# Reading a minibinder interface on a UPF0122 protein

The target is the UPF0122 protein SAMN02746064_00083 from Eubacteriaceae, and the sequence used here may be a single domain of it. The site is mostly helical, combining residues near the N-terminus, a tyrosine-rich stretch that runs into a loop, and residues from the latter half of the chain. All structures and binding changes described here are computational predictions, not experimental observations.

Target sequence: MDKFFEIPILYDYYGDFLTDKQKQAIYFYYNLNYSLAEIGEKMGITRQGVRDTLVRSEEALYNFEEKLKLVEKFNRINKVISDSITGLKKAQDHISDRIAVDEIKKVQAELEGLLEEN

Starting minibinder, 94 residues: SELTPSQRYELYKIVFEEFQEFAEKYPEVLAKGKDEAVKGFMEYVAERADKYIDSKDNPYFSSEETKELAKRFLMELARQRAAFYVKEQREAAQ

Predicted structure:
Amino acid sequence: MDKFFEIPILYDYYGDFLTDKQKQAIYFYYNLNYSLAEIGEKMGITRQGVRDTLVRSEEALYNFEEKLKLVEKFNRINKVISDSITGLKKAQDHISDRIAVDEIKKVQAELEGLLEEN
Amino acid sequence: SELTPSQRYELYKIVFEEFQEFAEKYPEVLAKGKDEAVKGFMEYVAERADKYIDSKDNPYFSSEETKELAKRFLMELARQRAAFYVKEQREAAQ
């Protein structure tokens, strides 16, 4: 996956740890799709200054993930939740006890809720 | 109403794979300029959006409200991906 996708993913988890200047440069370049020159005009710095800010911001985001691994951890958790929902749906096909099926459906709803919260 | 980071991540994976496929099949559309690249890729994704988001077994997008948010986000992401590609090509030439 390239930086177009990786940086917004990391920003979703770590963006609040960036300085305001770093957040601004990342947002202008990746979310608003401004050129380096356009960002330079908006931030009152040179095109090279924008590039340097972006490189440092990107390095900070990757370093946060290297140390904290939140993206990796939530991806593992969400995969387990998703697989568990699938497994419970399959198990329902083999159960005729309506009370047991209703309990399984309650657990499925809780797991779906967790997946949509992360 | 808004998508969570994990829901957005699933949509990022979809657009990543779709853009790779589009670039292999239609490199000439990406070469025509920003407006044509954006329109072409958005149409490509729009034709396939229901396949990814309306799947009965997709646990990330379970409600109709969430599916609608996901489709809007997916289309905006497609627009941005194509525009970003053209921007990167232009900046690489400088």

Each mutant is made from, and compared with, the best design so far, called the parent sequence. Target residues are labelled as such, and all others belong to the binder.

## The first helix, the fourth helix and a loop between them

Q: Tyr9, in the first helix, lies against target Ile9 and Asn75 and hydrogen bonds to the latter. Tyr60, in a loop, rests on target Leu115. What happens with glycine in place of Tyr9 and lysine in place of Tyr60?

A: The mutant ranks far worse, and the parent sequence stays. Gly9 only grazes target Ile9, while Lys60 still meets target Leu115. Glycine gives up both the ring and its hydrogen bond, and it tends to destabilize helices. That makes it the likelier cause, although this pair cannot separate the two effects.

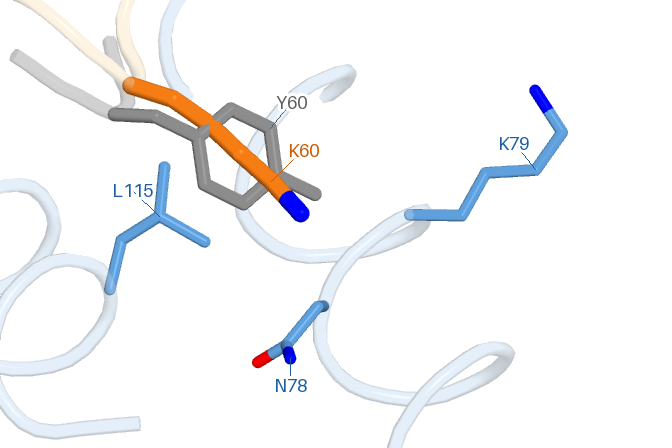
Lysine (orange) in place of Tyr60 (gray), with target Asn78, Lys79 and Leu115 in blue. In every panel, a dashed line is a polar contact in that particular model; some don't hold up in repeat predictions, and the text doesn't count them.

Q: Tyr12 covers target Phe5, Pro8 and Ile9. Lys87, in the fourth helix, hydrogen bonds to target Asn33 and the backbone of target Tyr29 and Tyr34. How does the design fare with arginine in place of both Tyr12 and Lys87?

A: It is favored by the calculation and becomes the parent sequence. Arg12 covers the same residues as the tyrosine did. Arg87 keeps the lysine's bonds, adds one to the backbone of target Asn33, and lies against target Tyr34. Arginine's long stem and broad hydrogen-bonding tip plausibly suit both sites, but neither substitution can be credited alone.

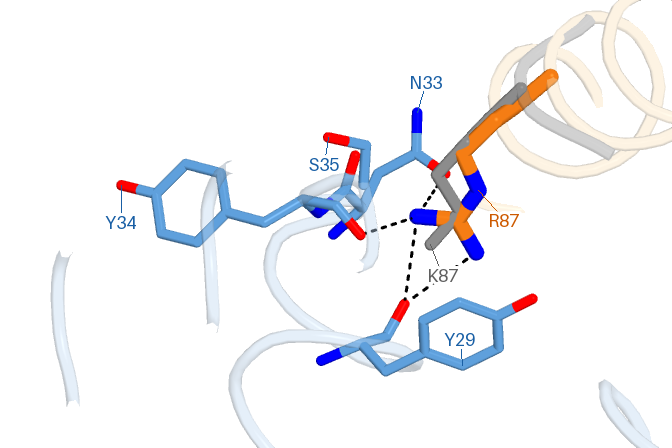
Arginine in place of Lys87, with target Tyr29, Asn33, Tyr34 and Ser35.

Q: Phe16 touches target Asp2 and Phe5, and Phe84 sits among target Phe4, Tyr29 and Tyr30. What follows from tyrosine in place of Phe16 and leucine in place of Phe84?

A: The ranking is about the same, so neither is kept. Tyr16 retains its partners, while Leu84 keeps only target Phe4. Glu88 now meets that ring, as Gln80 and Arg81 leave it. The contacts do not explain why the lost packing costs so little.

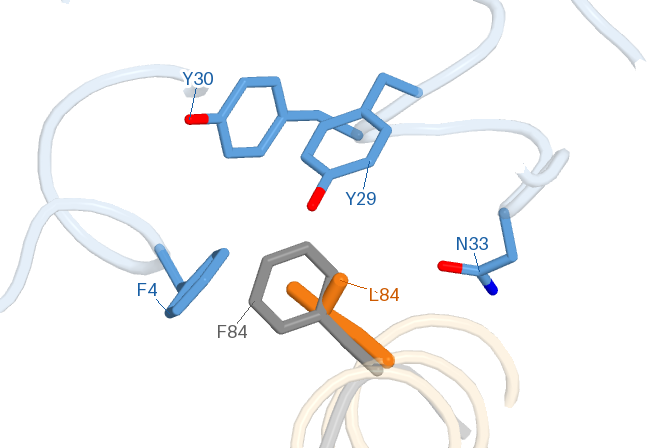
Leucine in place of Phe84, with target Phe4, Tyr29, Tyr30 and Asn33.

Q: Gln7, in the first helix, just brushes target Glu116. Does asparagine in place of Gln7 matter?

A: The modelled interaction is essentially unchanged, and Gln7 stays. The shorter amide makes the same glancing contact, suggesting that this position contributes little.

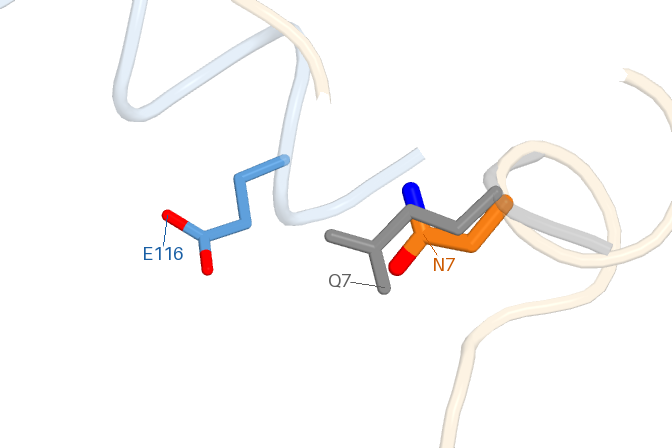
Asparagine in place of Gln7, with target Glu116.

Q: Arg12 stretches across target Phe5, Pro8 and Ile9. What does asparagine in place of Arg12 do?

A: The modelled interaction gets weaker, so the arginine remains. Asn12 reaches only target Phe5. A short polar side chain probably cannot cover the nonpolar patch that both tyrosine and arginine span.

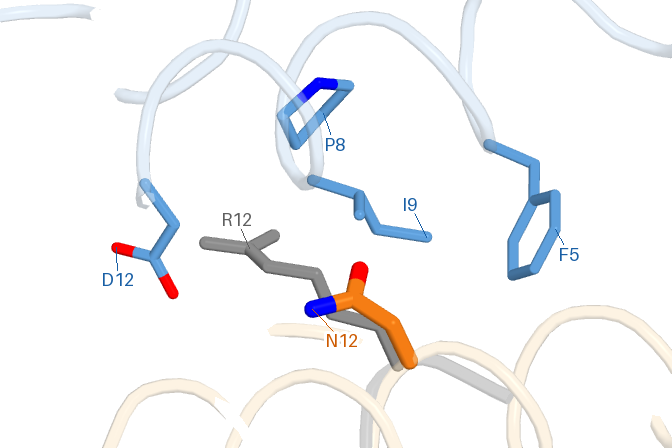
Asparagine in place of Arg12, with target Phe5, Pro8, Ile9 and Asp12.

Q: Arg81, in the fourth helix, forms a salt bridge with target Asp2 and leans on target Phe4. How does lysine in place of Arg81 compare?

A: It ranks about level and is not adopted. Lysine preserves both interactions, so either long, positively charged side chain appears to serve.

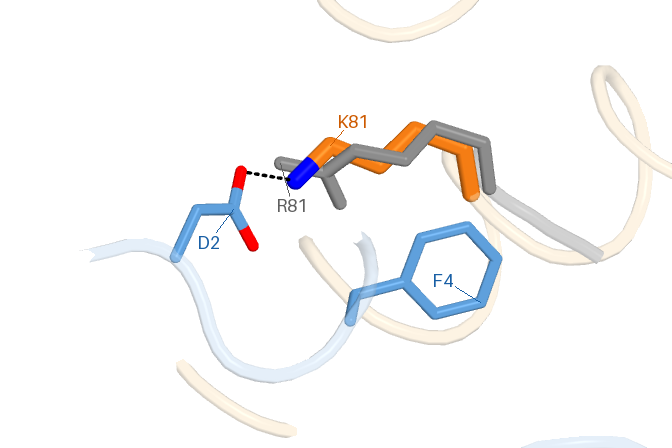
Lysine in place of Arg81, with target Asp2 and Phe4.

## The target's acidic residues and tyrosine-rich stretch

Q: Ser62, in a loop, hydrogen bonds to target Glu116 through its backbone and side chain. Arg79, in the fourth helix, hardly reaches target Asn31. What comes of aspartate in place of Ser62 and leucine in place of Arg79?

A: This pair is disfavored by the calculation and dropped. Asp62 loses the hydrogen bonds and brings a negative charge near target Glu112 and Glu116, while Leu79 has no lasting target contact. Charge repulsion is a reasonable explanation, though removing Arg79 may contribute.

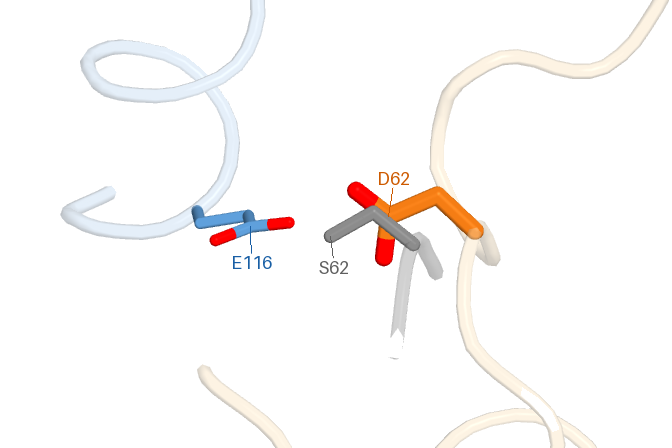
Aspartate in place of Ser62, with target Glu116.

Q: Tyr9 lies against target Phe5, Ile9 and Asn75, bonding to the last. Arg87 bonds to target Tyr29, Asn33 and Tyr34, largely through their backbone. What is the effect of histidine in place of Tyr9 and leucine in place of Arg87?

A: The mutant ranks worse and is set aside. His9 keeps target Ile9 and the bond to target Asn75 but covers less surface. Leu87 touches target Tyr29, Asn33 and Ser35 without hydrogen bonding. From this mutant alone, either loss could be responsible.

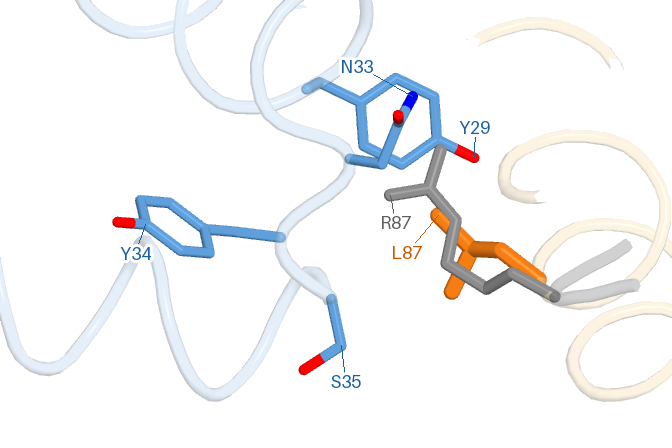
Leucine in place of Arg87, with target Tyr29, Asn33, Tyr34 and Ser35.

Q: Arg8, in the first helix, makes a salt bridge with target Asp12, and the backbone of loop residue Lys56 hydrogen bonds to target Lys89. What about isoleucine in place of Arg8 and leucine in place of Lys56?

A: The modelled interaction gets weaker, and the parent sequence stands. Neither new residue holds a contact with the target, and Pro5 comes away from target Tyr13. The missing salt bridge is a plausible cause, but its share cannot be separated from the change in the loop.

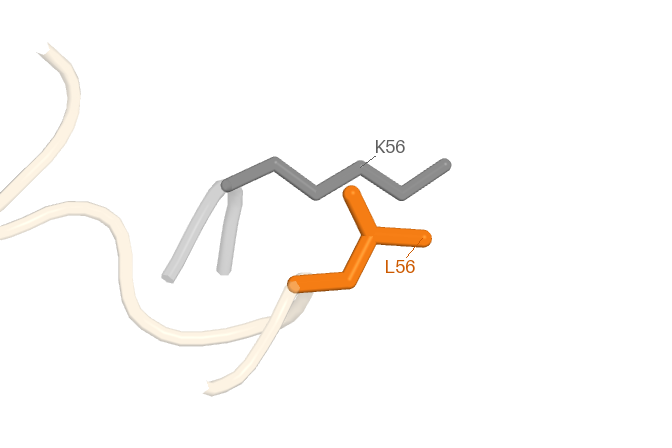
Leucine in place of Lys56, with no target residue near enough to be drawn.

Q: Glu91, in the fourth helix, skims target Tyr29 and Ser35. How does aspartate in place of Glu91 rank?

A: About the same, so Glu91 stays. The shorter acid has no persistent target contact, which suggests that the original light touch is worth little.

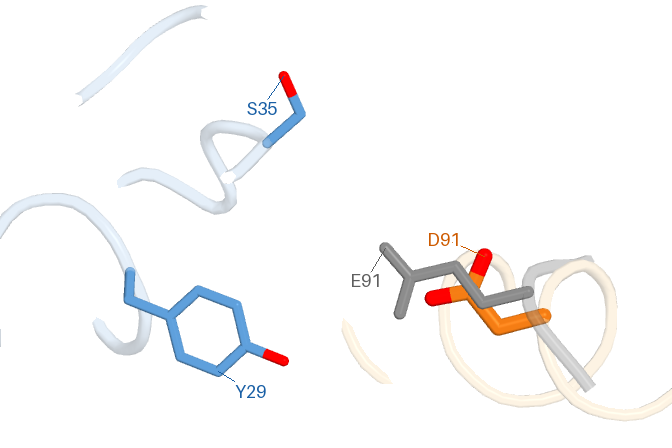
Aspartate in place of Glu91, with target Tyr29 and Ser35.

Q: Ser62 bonds to target Glu116, and Gln80, in the fourth helix, rests against target Phe4. What happens with histidine in place of Ser62 and methionine in place of Gln80?

A: The calculation shows no clear preference, and neither is carried forward. His62 lies against target Glu112 and Glu116 without the serine's hydrogen bonds. Met80 touches target Phe4 and Asn31. Those bonds may be dispensable when no negative charge is introduced, or the new packing may compensate for them.

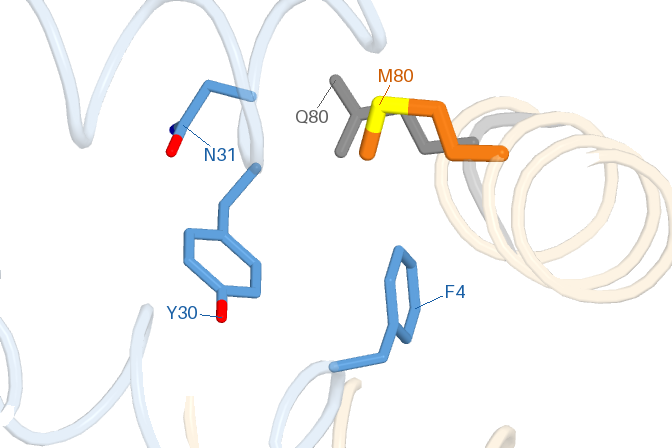
Methionine in place of Gln80, with target Phe4, Tyr30 and Asn31.

Q: Arg87 has a network of hydrogen bonds and packing with target Tyr29, Asn33 and Tyr34. What does methionine in place of Arg87 do?

A: The ranking hardly moves, and Arg87 is retained. Met87 touches only target Tyr29 and makes no hydrogen bonds to the target. The network may add little overall, perhaps because exposed polar groups bond to water just as readily. This points indirectly to position 12 in the double-arginine mutant, and to position 9 in the mutant that carries Leu87.

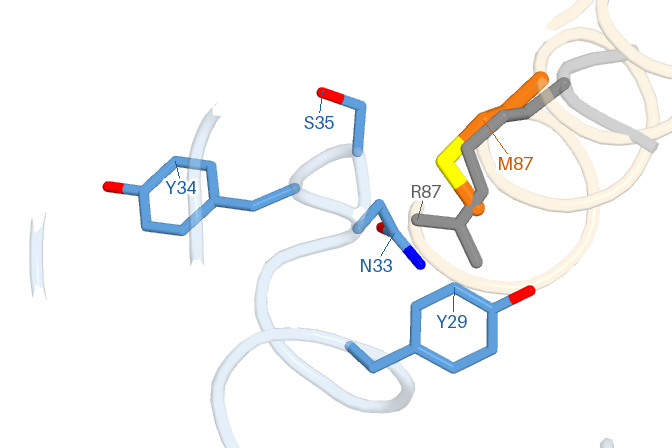
Methionine in place of Arg87, with target Tyr29, Asn33, Tyr34 and Ser35.

## Nonpolar patches on the target's helices

Q: Tyr9 contacts target Phe5, Ile9 and Asn75, while Leu77, in the fourth helix, only grazes target Phe4. How does the design fare with histidine in place of Tyr9 and phenylalanine in place of Leu77?

A: It is disfavored by the calculation and not kept. Phe77 settles against target Phe4, while His9 again bonds to target Asn75 but loses packing against it and target Phe5. Both His9 mutants rank worse, suggesting that tyrosine's larger ring matters, although histidine is never tested alone.

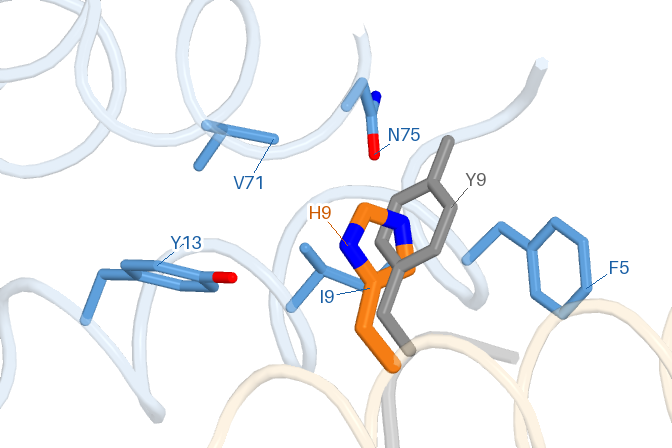
Histidine in place of Tyr9, with target Phe5, Ile9, Tyr13, Val71 and Asn75.

Q: Tyr60 rests on target Asn78 and Leu115. What follows from arginine in place of Tyr60?

A: The modelled interaction stays much the same, and the tyrosine remains. Arg60 meets the same partners, though nearby Lys56 and Pro59 lose some contact. A ring seems unnecessary here, which supports suspecting Gly9 more than Lys60 in the first mutant.

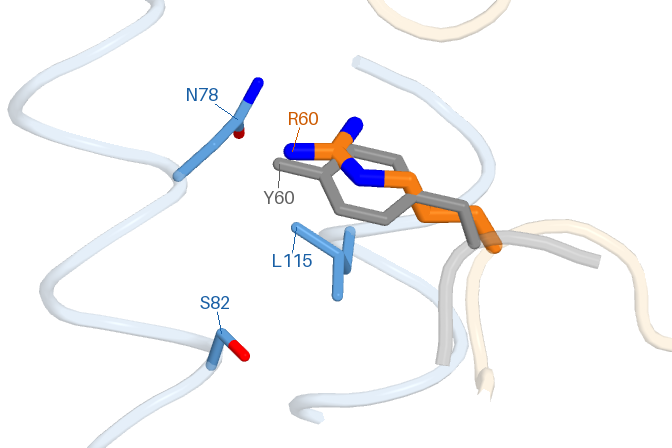
Arginine in place of Tyr60, with target Asn78, Ser82 and Leu115.

Q: Arg12 lies over target Phe5, Pro8 and Ile9, all nonpolar. What is the result of leucine in place of Arg12?

A: The mutant ranks far worse and is discarded. Like asparagine, leucine touches only target Phe5. Reach appears to matter more than hydrophobicity, and losing a positive charge near target Asp12 may also hurt. The contacts do not explain why leucine fares worse than asparagine.

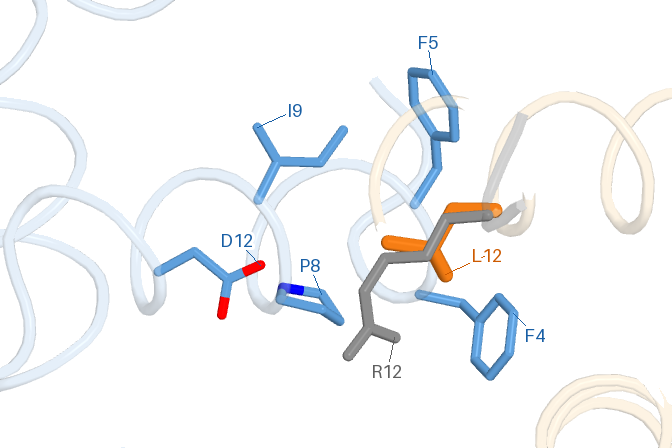
Leucine in place of Arg12, with target Phe4, Phe5, Pro8, Ile9 and Asp12.

## The interface near the binder's termini

Q: Ser6, early in the first helix, hydrogen bonds to target Asn78 and the backbone of target Asn118. What does aspartate in place of Ser6 do?

A: The modelled interaction gets much weaker, so Ser6 stays. Asp6 still bonds to target Asn78 and gains a bond to target Tyr13, but its side chain does not bond to the backbone of target Asn118. Confining a negative charge near the target's acidic C-terminal end probably costs more than the new bond returns.

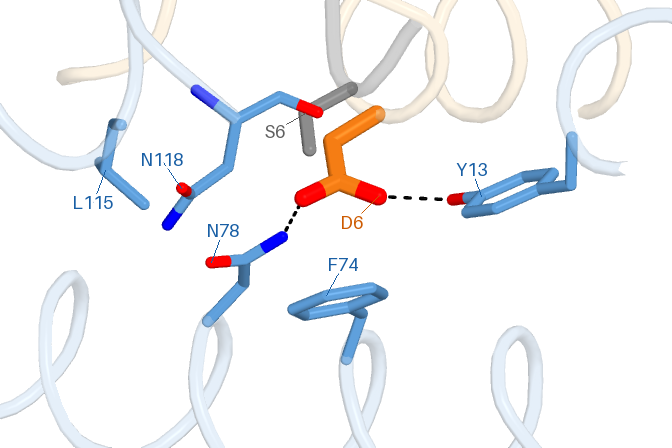
Aspartate in place of Ser6, with target Tyr13, Phe74, Asn78, Leu115 and Asn118.

Q: Glu91 sits just within reach of target Tyr29 and Ser35. Does serine in place of Glu91 make a difference?

A: No appreciable change is predicted, and the parent sequence is retained. Ser91 makes no stable target contact. Taken with the aspartate result, this suggests that neither length nor charge matters much here.

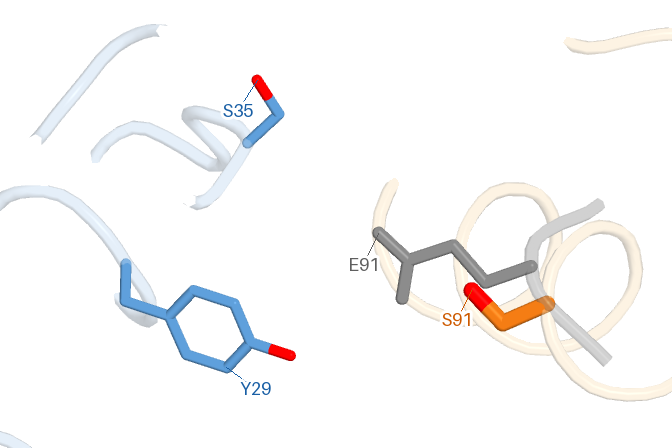
Serine in place of Glu91, with target Tyr29 and Ser35.

Q: Pro5, at the start of the first helix, touches target Tyr13. How does leucine in place of Pro5 compare?

A: It ranks better and becomes the parent sequence. Leu5 lies against target Asp12 as well as target Tyr13. Nearby, Thr4 gains a hydrogen bond to the backbone of target Glu116, though it leaves target Asn118. The longer side chain probably helps by covering more surface, and replacing proline may also let the neighboring backbone adjust.

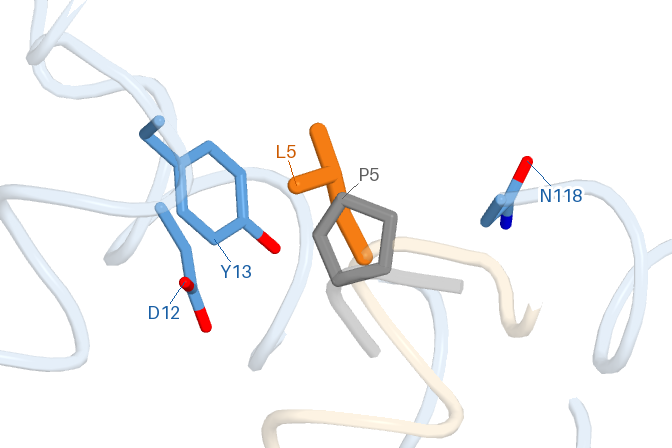
Leucine in place of Pro5, with target Asp12, Tyr13 and Asn118.

## The whole interface

The best design has leucine in place of Pro5 and arginine in place of both Tyr12 and Lys87. It ranks far better than the starting design, and its interface is predicted with confidence.

Final sequence: SELTLSQRYELRKIVFEEFQEFAEKYPEVLAKGKDEAVKGFMEYVAERADKYIDSKDNPYFSSEETKELAKRFLMELARQRAAFYVREQREAAQ

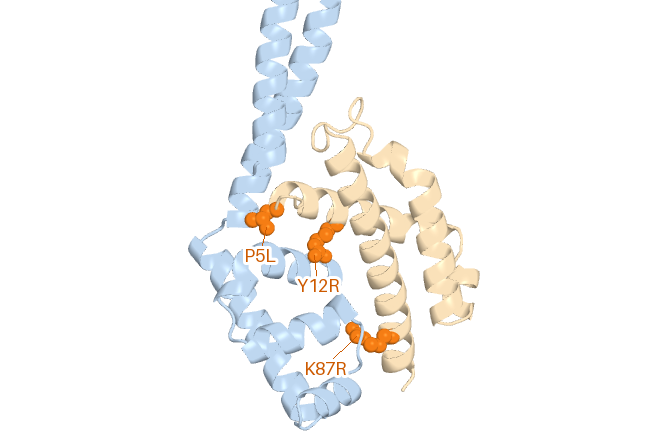
The final complex, with the target pale blue, the binder pale orange, and the side chains of Leu5, Arg12 and Arg87 as orange spheres.

The predictions depend most on the binder's first helix. They favor leucine over proline at position 5, against target Asp12 and Tyr13, and a small, neutral hydrogen-bonding serine at position 6. At position 12 they favor a side chain long enough to reach target Pro8 and Ile9, and in the final model Arg12 also forms a salt bridge with target Asp12. With less certainty, because the evidence comes from paired substitutions, they favor Arg8 beside target Asp12 and Tyr9 against target Ile9 and Asn75.

The fourth helix covers target Phe4 and the tyrosine-rich stretch, and the calculation is more tolerant there. It accepts lysine or arginine at position 81, arginine or methionine at 87, and shorter residues at 91. In the loop, tyrosine or arginine can occupy position 60 against target Leu115.

The predictions argue against aspartate at position 6 and shorter side chains at 12, whether polar or nonpolar. More tentatively, they argue against shrinking Tyr9, removing the charge of Arg8, or placing an acid at position 62 beside target Glu112 and Glu116.